# A minibinder for a PemK/MazF toxin, substitution by substitution

Our target is a PemK/MazF family toxin from a type II toxin-antitoxin system in Halosimplex. The site is a long loop and a neighbouring patch of strands, and we approach it with a 72-residue minibinder.

Target sequence: MSEHLRCEVVTHPAIFQSYNRPYVIVSQSANPDYPDQQIALGISTTNAQDSIPISADDWEVGQLSKQSYIVPRYPTVLSATNINHTVGALSQQVVDEAVEALSETIGYS

Starting binder: MRRYRVEIYEDGKLRASGEIALSAESIELTANGDRLIAKPVVKPGRPRPNVQVTPAEGPLKHDYAISVTEVN

This is the structural model for those sequences.
Amino acid sequence: MSEHLRCEVVTHPAIFQSYNRPYVIVSQSANPDYPDQQIALGISTTNAQDSIPISADDWEVGQLSKQSYIVPRYPTVLSATNINHTVGALSQQVVDEAVEALSETIGYS
Amino acid sequence: MRRYRVEIYEDGKLRASGEIALSAESIELTANGDRLIAKPVVKPGRPRPNVQVTPAEGPLKHDYAISVTEVN
């Protein structure tokens, strides 16, 4: 099984772009109907509104060389078949913070 | 002795790799003309080590993703 776990950071082709971008997986488990698919949030080097900065202590393993931010406004579905490689993993605490920010953005009640 | 493979990716392409023992002070890698210093980092309360990568001189010219895996 090539399942990727929550908090893993992978590179995957960006929507409407010709290049790979980093994403952090936020879904607890694979989609049971499409087991290679996971929900993820984009990671950017731009400090946009509501973005969550990633500190050195947030990396369980791996690293991105430039200061980066989890972008809760960019949820997407990734396919394991299209993942380029695994960078590493972030702490559960920073991922939970990003998911909370996404919930606020989409109008949680 | 536990050893770790450090891989430097740029735009999804592997540009450099090296191996480091947890006991080593650092190794230097070169990717796209950027010189990078990789150093093992052991965090308190975390048994799995990470590797911190910093520029050897001046700001990096490119953005990199750094992956670390244990070697048998």

Every structure and effect here comes from a model: plausible predictions, never checked by measurement. We compare each mutant with the incumbent, the best design so far. Substitutions are always in the binder.

## G12N, V51N and I66S

We begin with three substitutions. G12 hydrogen-bonds through its backbone to target N84, V51 grazes target Q63, and I66, in a strand, pairs backbones with target Q63 while resting against that residue and S65.

Computed binding goes down sharply, and the model cannot place the binder reliably. Losing two branched hydrophobic side chains may weaken the strands, but we cannot separate the three effects.

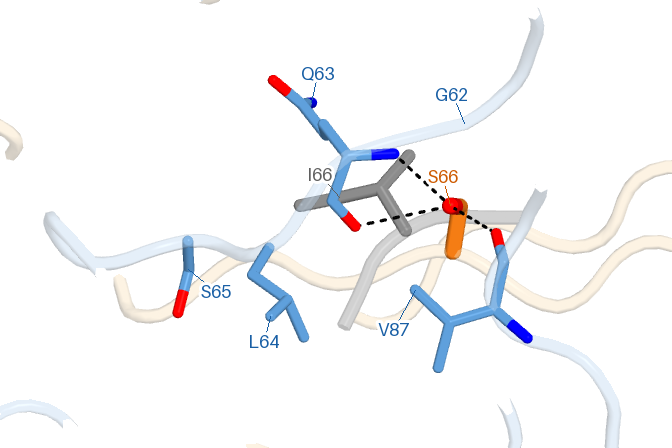
I66S near target Q63 and S65, with the old side chain gray, the new one orange and target residues blue. These views use one predicted model apiece and draw its polar contacts as dashes; a bond that most other predictions lack is treated as absent in the text.

## Y9R and I66H

Next, we replace I66 along with Y9, a strand residue lying against target H85.

Predicted binding is greatly reduced, again without a dependable pose. Both positions may prefer less polar surfaces, though either substitution could be responsible.

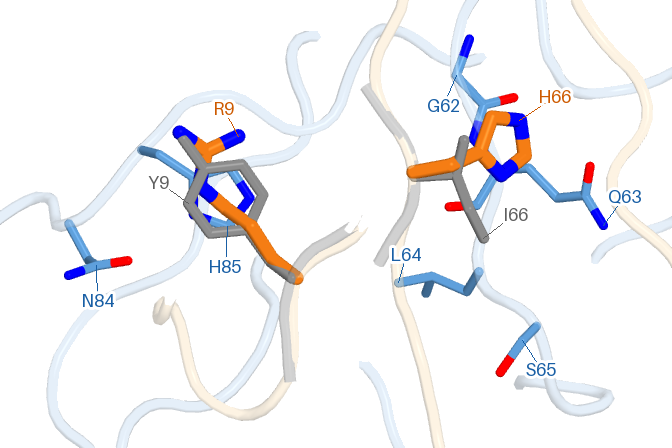
Y9R and I66H laid onto the earlier pose, near target H85, Q63 and S65.

## R46Y and Y64F

These are loop positions. R46 forms a salt bridge with target E60, and Y64 touches target S65 and bonds to it through the backbone.

Computed binding goes down. F64 keeps those contacts, whereas Y46 only brushes E60, making the lost charge pair our likelier suspect.

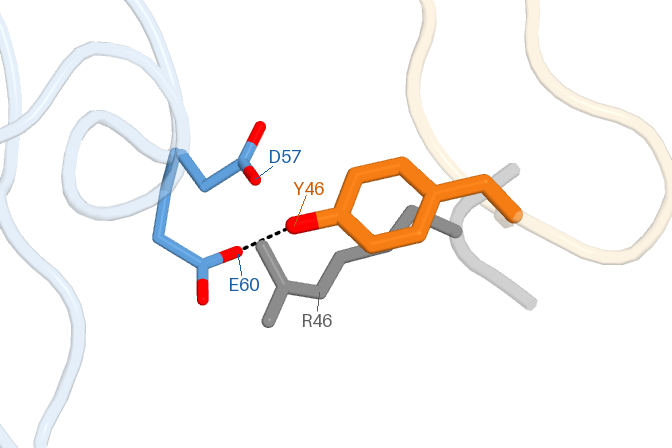
R46Y beside target D57 and E60.

## G12D

Now consider loop residue G12 alone, with its backbone bond to target N84.

Predicted binding is improved, and this mutant becomes the incumbent. D12 nestles among the target's strands, hydrogen-bonding to T11, N20, N84 and H85. A short polar side chain probably reaches partners that glycine cannot.

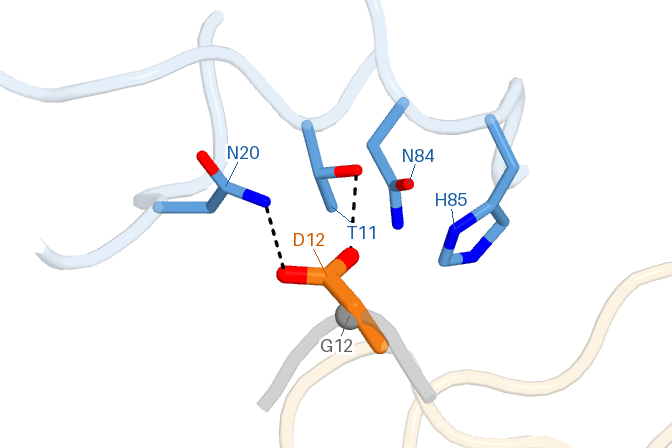
G12D among target T11, N20, N84 and H85.

## R46Y

With D12 in place, we change only R46, the partner of target E60.

Down goes computed binding, by a wide margin. Y46 lies against E60 and bonds to the backbone of target D57, while binder S67 loses touch with target V87. A neutral ring apparently cannot replace the salt bridge.

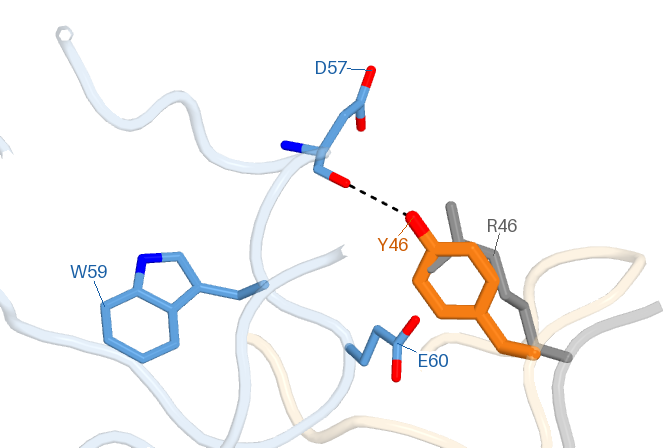
R46Y with target D57, W59 and E60.

## D12V, R48Q and N50E

D12 holds its polar cluster, and loop residue R48 skims target E60, V61 and A89. N50, in a strand, touches target V61 and bonds to the G62 backbone.

Predicted binding is severely reduced, leaving no trustworthy pose. Valine has no side-chain hydrogen bonds to offer, and glutamate brings negative charge near target E60; either might hurt.

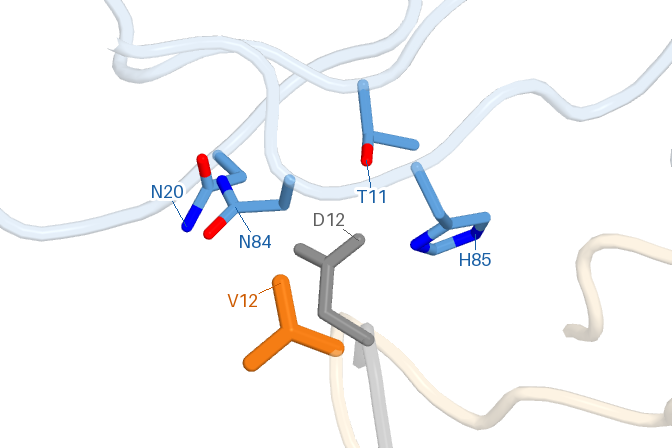
D12V with target T11, N20, N84 and H85.

## D12S

What if serine takes over from D12, facing target T11, N20, N84 and H85?

Predicted binding is essentially unchanged, and we keep D12. S12 still bonds to N20 and touches N84, so a small polar group seems sufficient, even without a charge.

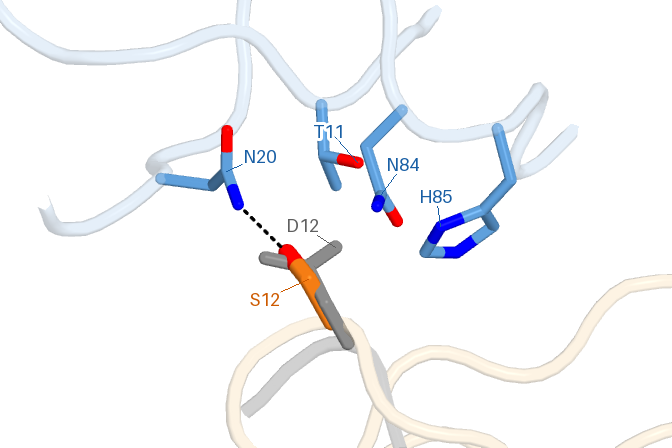
D12S facing target T11, N20, N84 and H85.

## S67T

Strand residue S67 rests against target V87.

With threonine, computed binding holds about level, so S67 stays. T67 meets the same valine, and binder D12 gains packing with target H85, but the extra methyl brings no evident benefit.

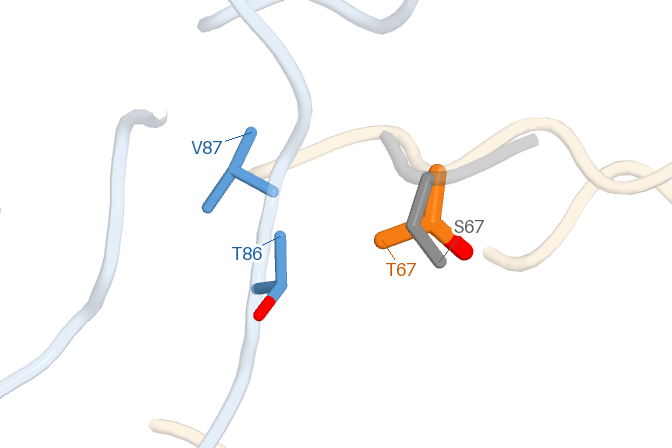
S67T beside target T86 and V87.

## D12E, L60P and H62P

Here we lengthen D12 in its polar cluster and put prolines at L60 and H62, loop residues that glance off target S65.

Computed binding goes down steeply, and the placement becomes uncertain. Prolines could distort the loop, or glutamate could overreach its partners.

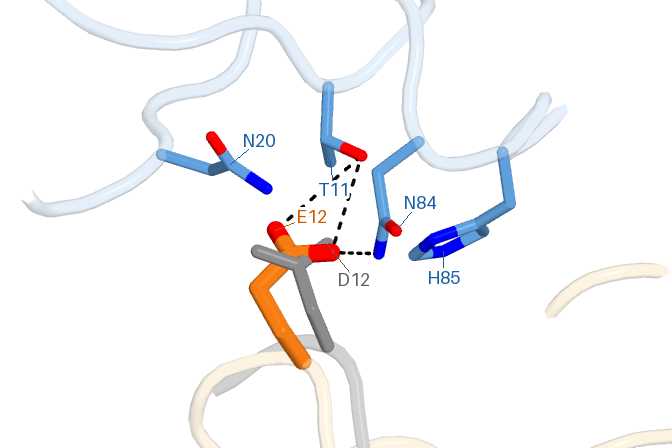
D12E near target T11, N20, N84 and H85.

## V53N and Y64Q

Both old residues use their backbones: V53, in a strand, bonds to target Q63, and Y64 to target S65.

Predicted binding is much reduced, with no convincing complex. The new residues could make the same backbone bonds, so perhaps the old side chains help hold the chain in position.

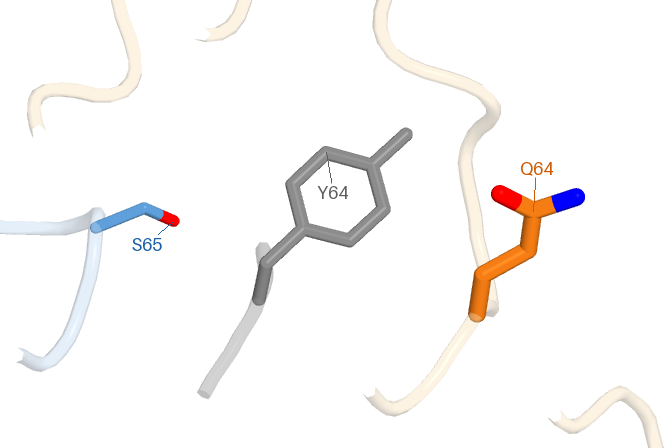
Y64Q laid onto the earlier pose, beside target S65.

## R48F, V53Y and I66E

R48 lightly contacts target E60, V61 and A89, while V53 and I66 both bond to target Q63.

Computed binding goes down heavily, and no reliable pose emerges. Added aromatic bulk or a charge replacing isoleucine might disrupt the strand pairing.

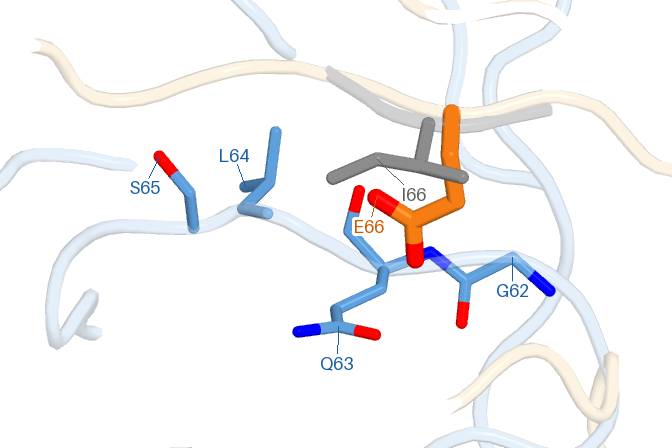
I66E laid onto the earlier pose, near target Q63 and S65.

## R48N and L60N

We now put asparagine at two marginal contacts: R48, near target E60, V61 and A89, and L60, near target S65.

Computed binding goes up, and both substitutions join the incumbent. Neither asparagine does more than graze the target. Elsewhere, binder K43 trades a salt bridge with target D57 for bonds to the D57 and W59 backbones, and binder N50 reaches target E60, while binder S67 leaves target V87. The benefit may be indirect, through loop shape.

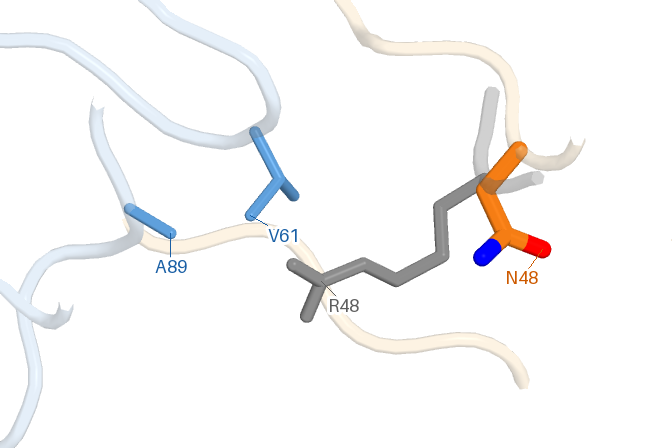
R48N near target V61 and A89.

## V42T, P44N and H62K

Loop residues V42 and P44 have no lasting target contact, and H62 only brushes target S65.

Predicted binding is reduced. Yet binder K62 and N60 now bond to target S65, and binder D63 forms a salt bridge with target K66. These added contacts do not explain the decline.

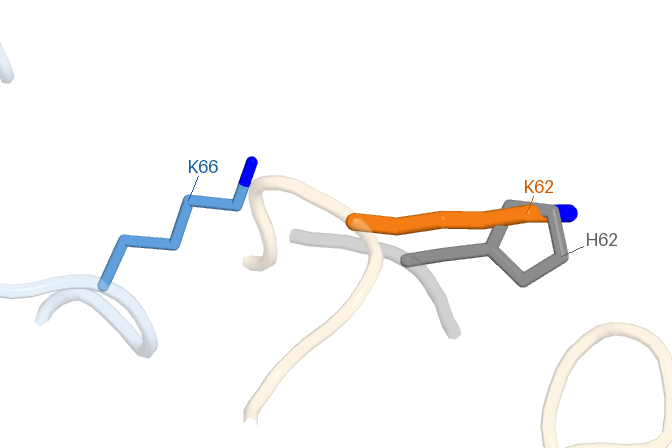
H62K near target K66.

## Y9F, H62K and D63L

Y9 lies against target H85, H62 skims target S65, and loop residue D63 touches target K66.

Computed binding goes down. F9 keeps its contact, K62 bonds to S65 through its backbone, and L63 meets target T45, L64 and K66. Removing polar groups at binder positions 9 or 63 may be costly, but neither substitution is isolated.

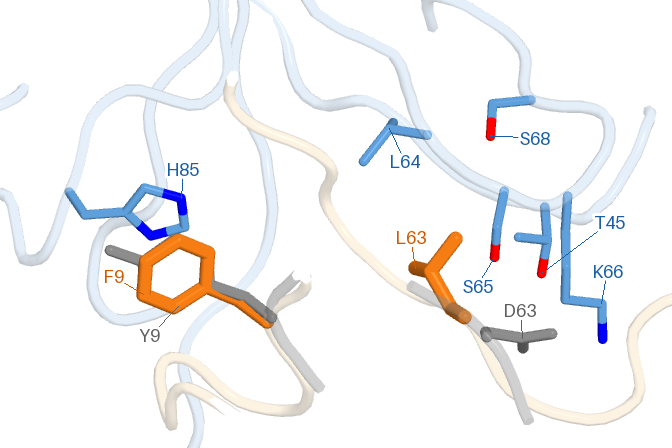
D63L and Y9F with target T45, L64, K66 and H85.

## H62K

Now take H62 by itself, at the fringe of target S65.

Predicted binding is about unchanged, and histidine stays. Lysine makes equally faint contact, suggesting that the two preceding declines involve the accompanying substitutions.

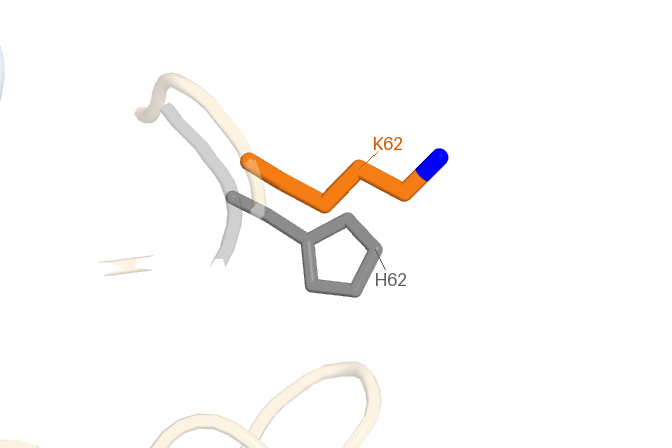
H62K, with no target residue close enough to draw.

## P44N and D63Q

P44 has no steady partner, and D63 leans on target K66.

Computed binding hardly moves, so we keep neither. Binder Q63 touches target L64 and K66, bonding to the S65 and K66 backbones and to S68. But binder R46 loses its salt bridge, K43 a hydrogen bond, and V68 its contact with target V61. Gains and losses may cancel.

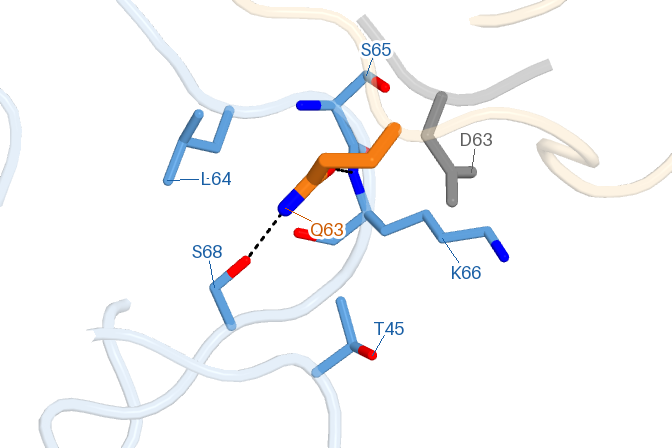
D63Q among target L64, S65, K66 and S68.

## Y4L, D63Q and T69K

This time the substitution at D63, beside target K66, accompanies two at strand positions without steady target contacts, Y4 and T69.

Predicted binding is improved, and we carry all three forward. Binder Q63 makes the same network, now with the R46 salt bridge intact. Binder N60 and H62 bond to target S65, although N50, S67 and V68 each lose a contact. Glutamine's reach plausibly helps, but L4 and K69, still without partners, may contribute indirectly.

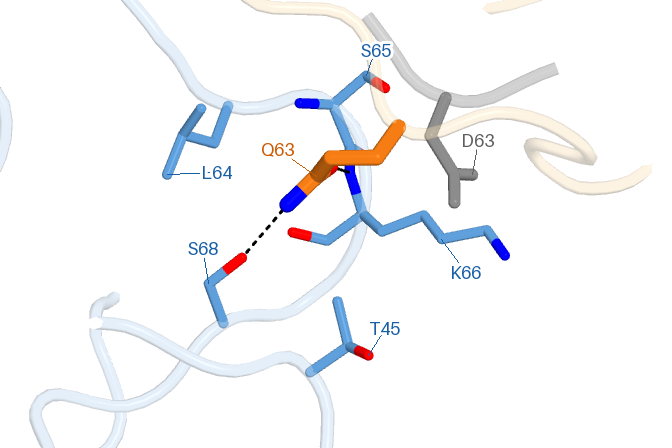
D63Q with target T45, L64, S65, K66 and S68.

## H62K

In this incumbent, H62 bonds through its backbone to target S65.

Lysine leaves predicted binding effectively unchanged, and we retain histidine. The bond persists, as we would expect when the side chain takes no part in it.

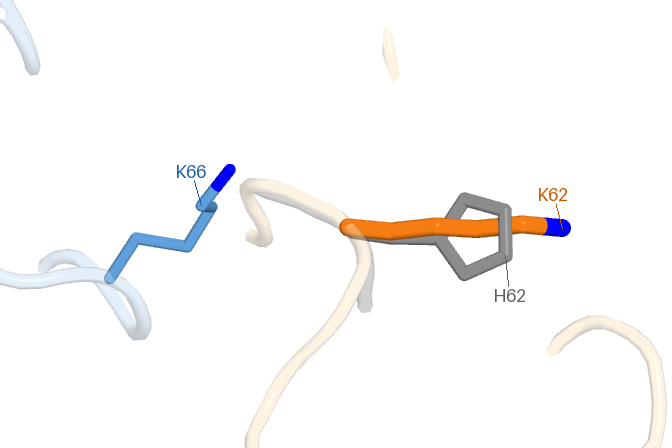
H62K in the vicinity of target K66.

## N50H and Y64M

N50 touches target V61 and bonds to the G62 backbone, while Y64 engages target S65.

Computed binding goes down dramatically. M64 preserves the contacts with S65, but H50 shifts to target W59, and binder D12 loses packing with target T11. The bulkier histidine probably fits poorly, though methionine may share the blame.

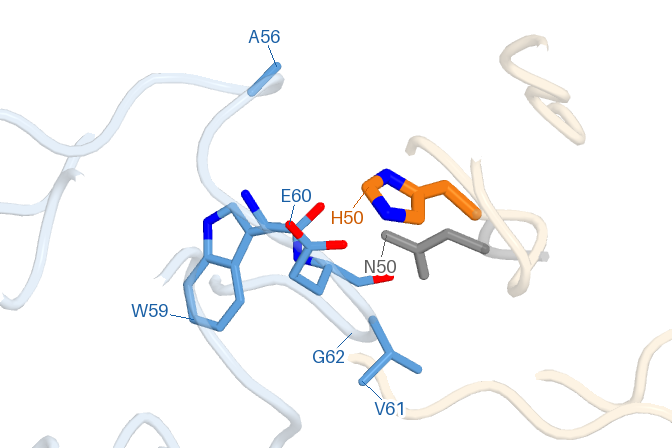
N50H near target W59, V61 and G62.

## The resulting design

Our best design carries Y4L, G12D, R48N, L60N, D63Q and T69K. Its predicted binding is greatly improved over the start, with a confidently modelled interface.

Final binder: MRRLRVEIYEDDKLRASGEIALSAESIELTANGDRLIAKPVVKPGRPNPNVQVTPAEGPNKHQYAISVKEVN

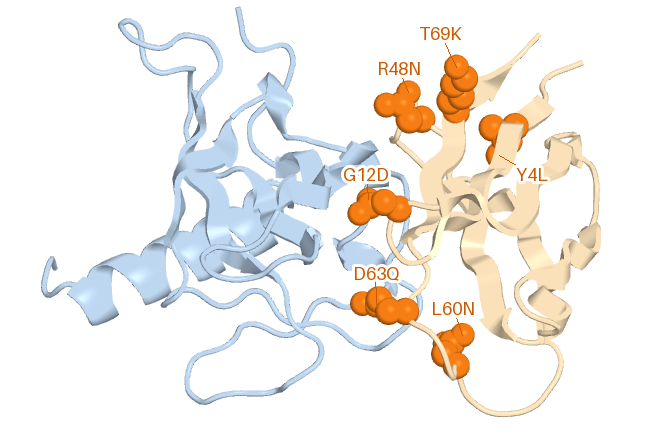
The final complex, target pale blue and binder pale orange, with side chains that differ from the start as orange spheres.

## What this target wants

Along the target's loop, the predictions favor backbone bonding: binder V53 and I66 to target Q63, and binder H62 and Y64 to target S65. They favor arginine at binder position 46, opposite target E60, and a small polar residue, aspartate or serine, at position 12, facing target N20 and N84. Binder Y9 and A65 supply packing against target H85 and V87.

More tentatively, since the evidence comes from combined substitutions, they favor asparagine at binder positions 48, 50 and 60, glutamine at 63, and keeping the side chains of V53, Y64 and I66. Binder position 62 tolerates lysine, and 67 threonine.

The clearest thing to avoid is trading away the binder's R46 for tyrosine. Be wary, too, of polar replacements for its I66 and of prolines at its positions 60 and 62. And remember that added contacts alone do not guarantee better predicted binding.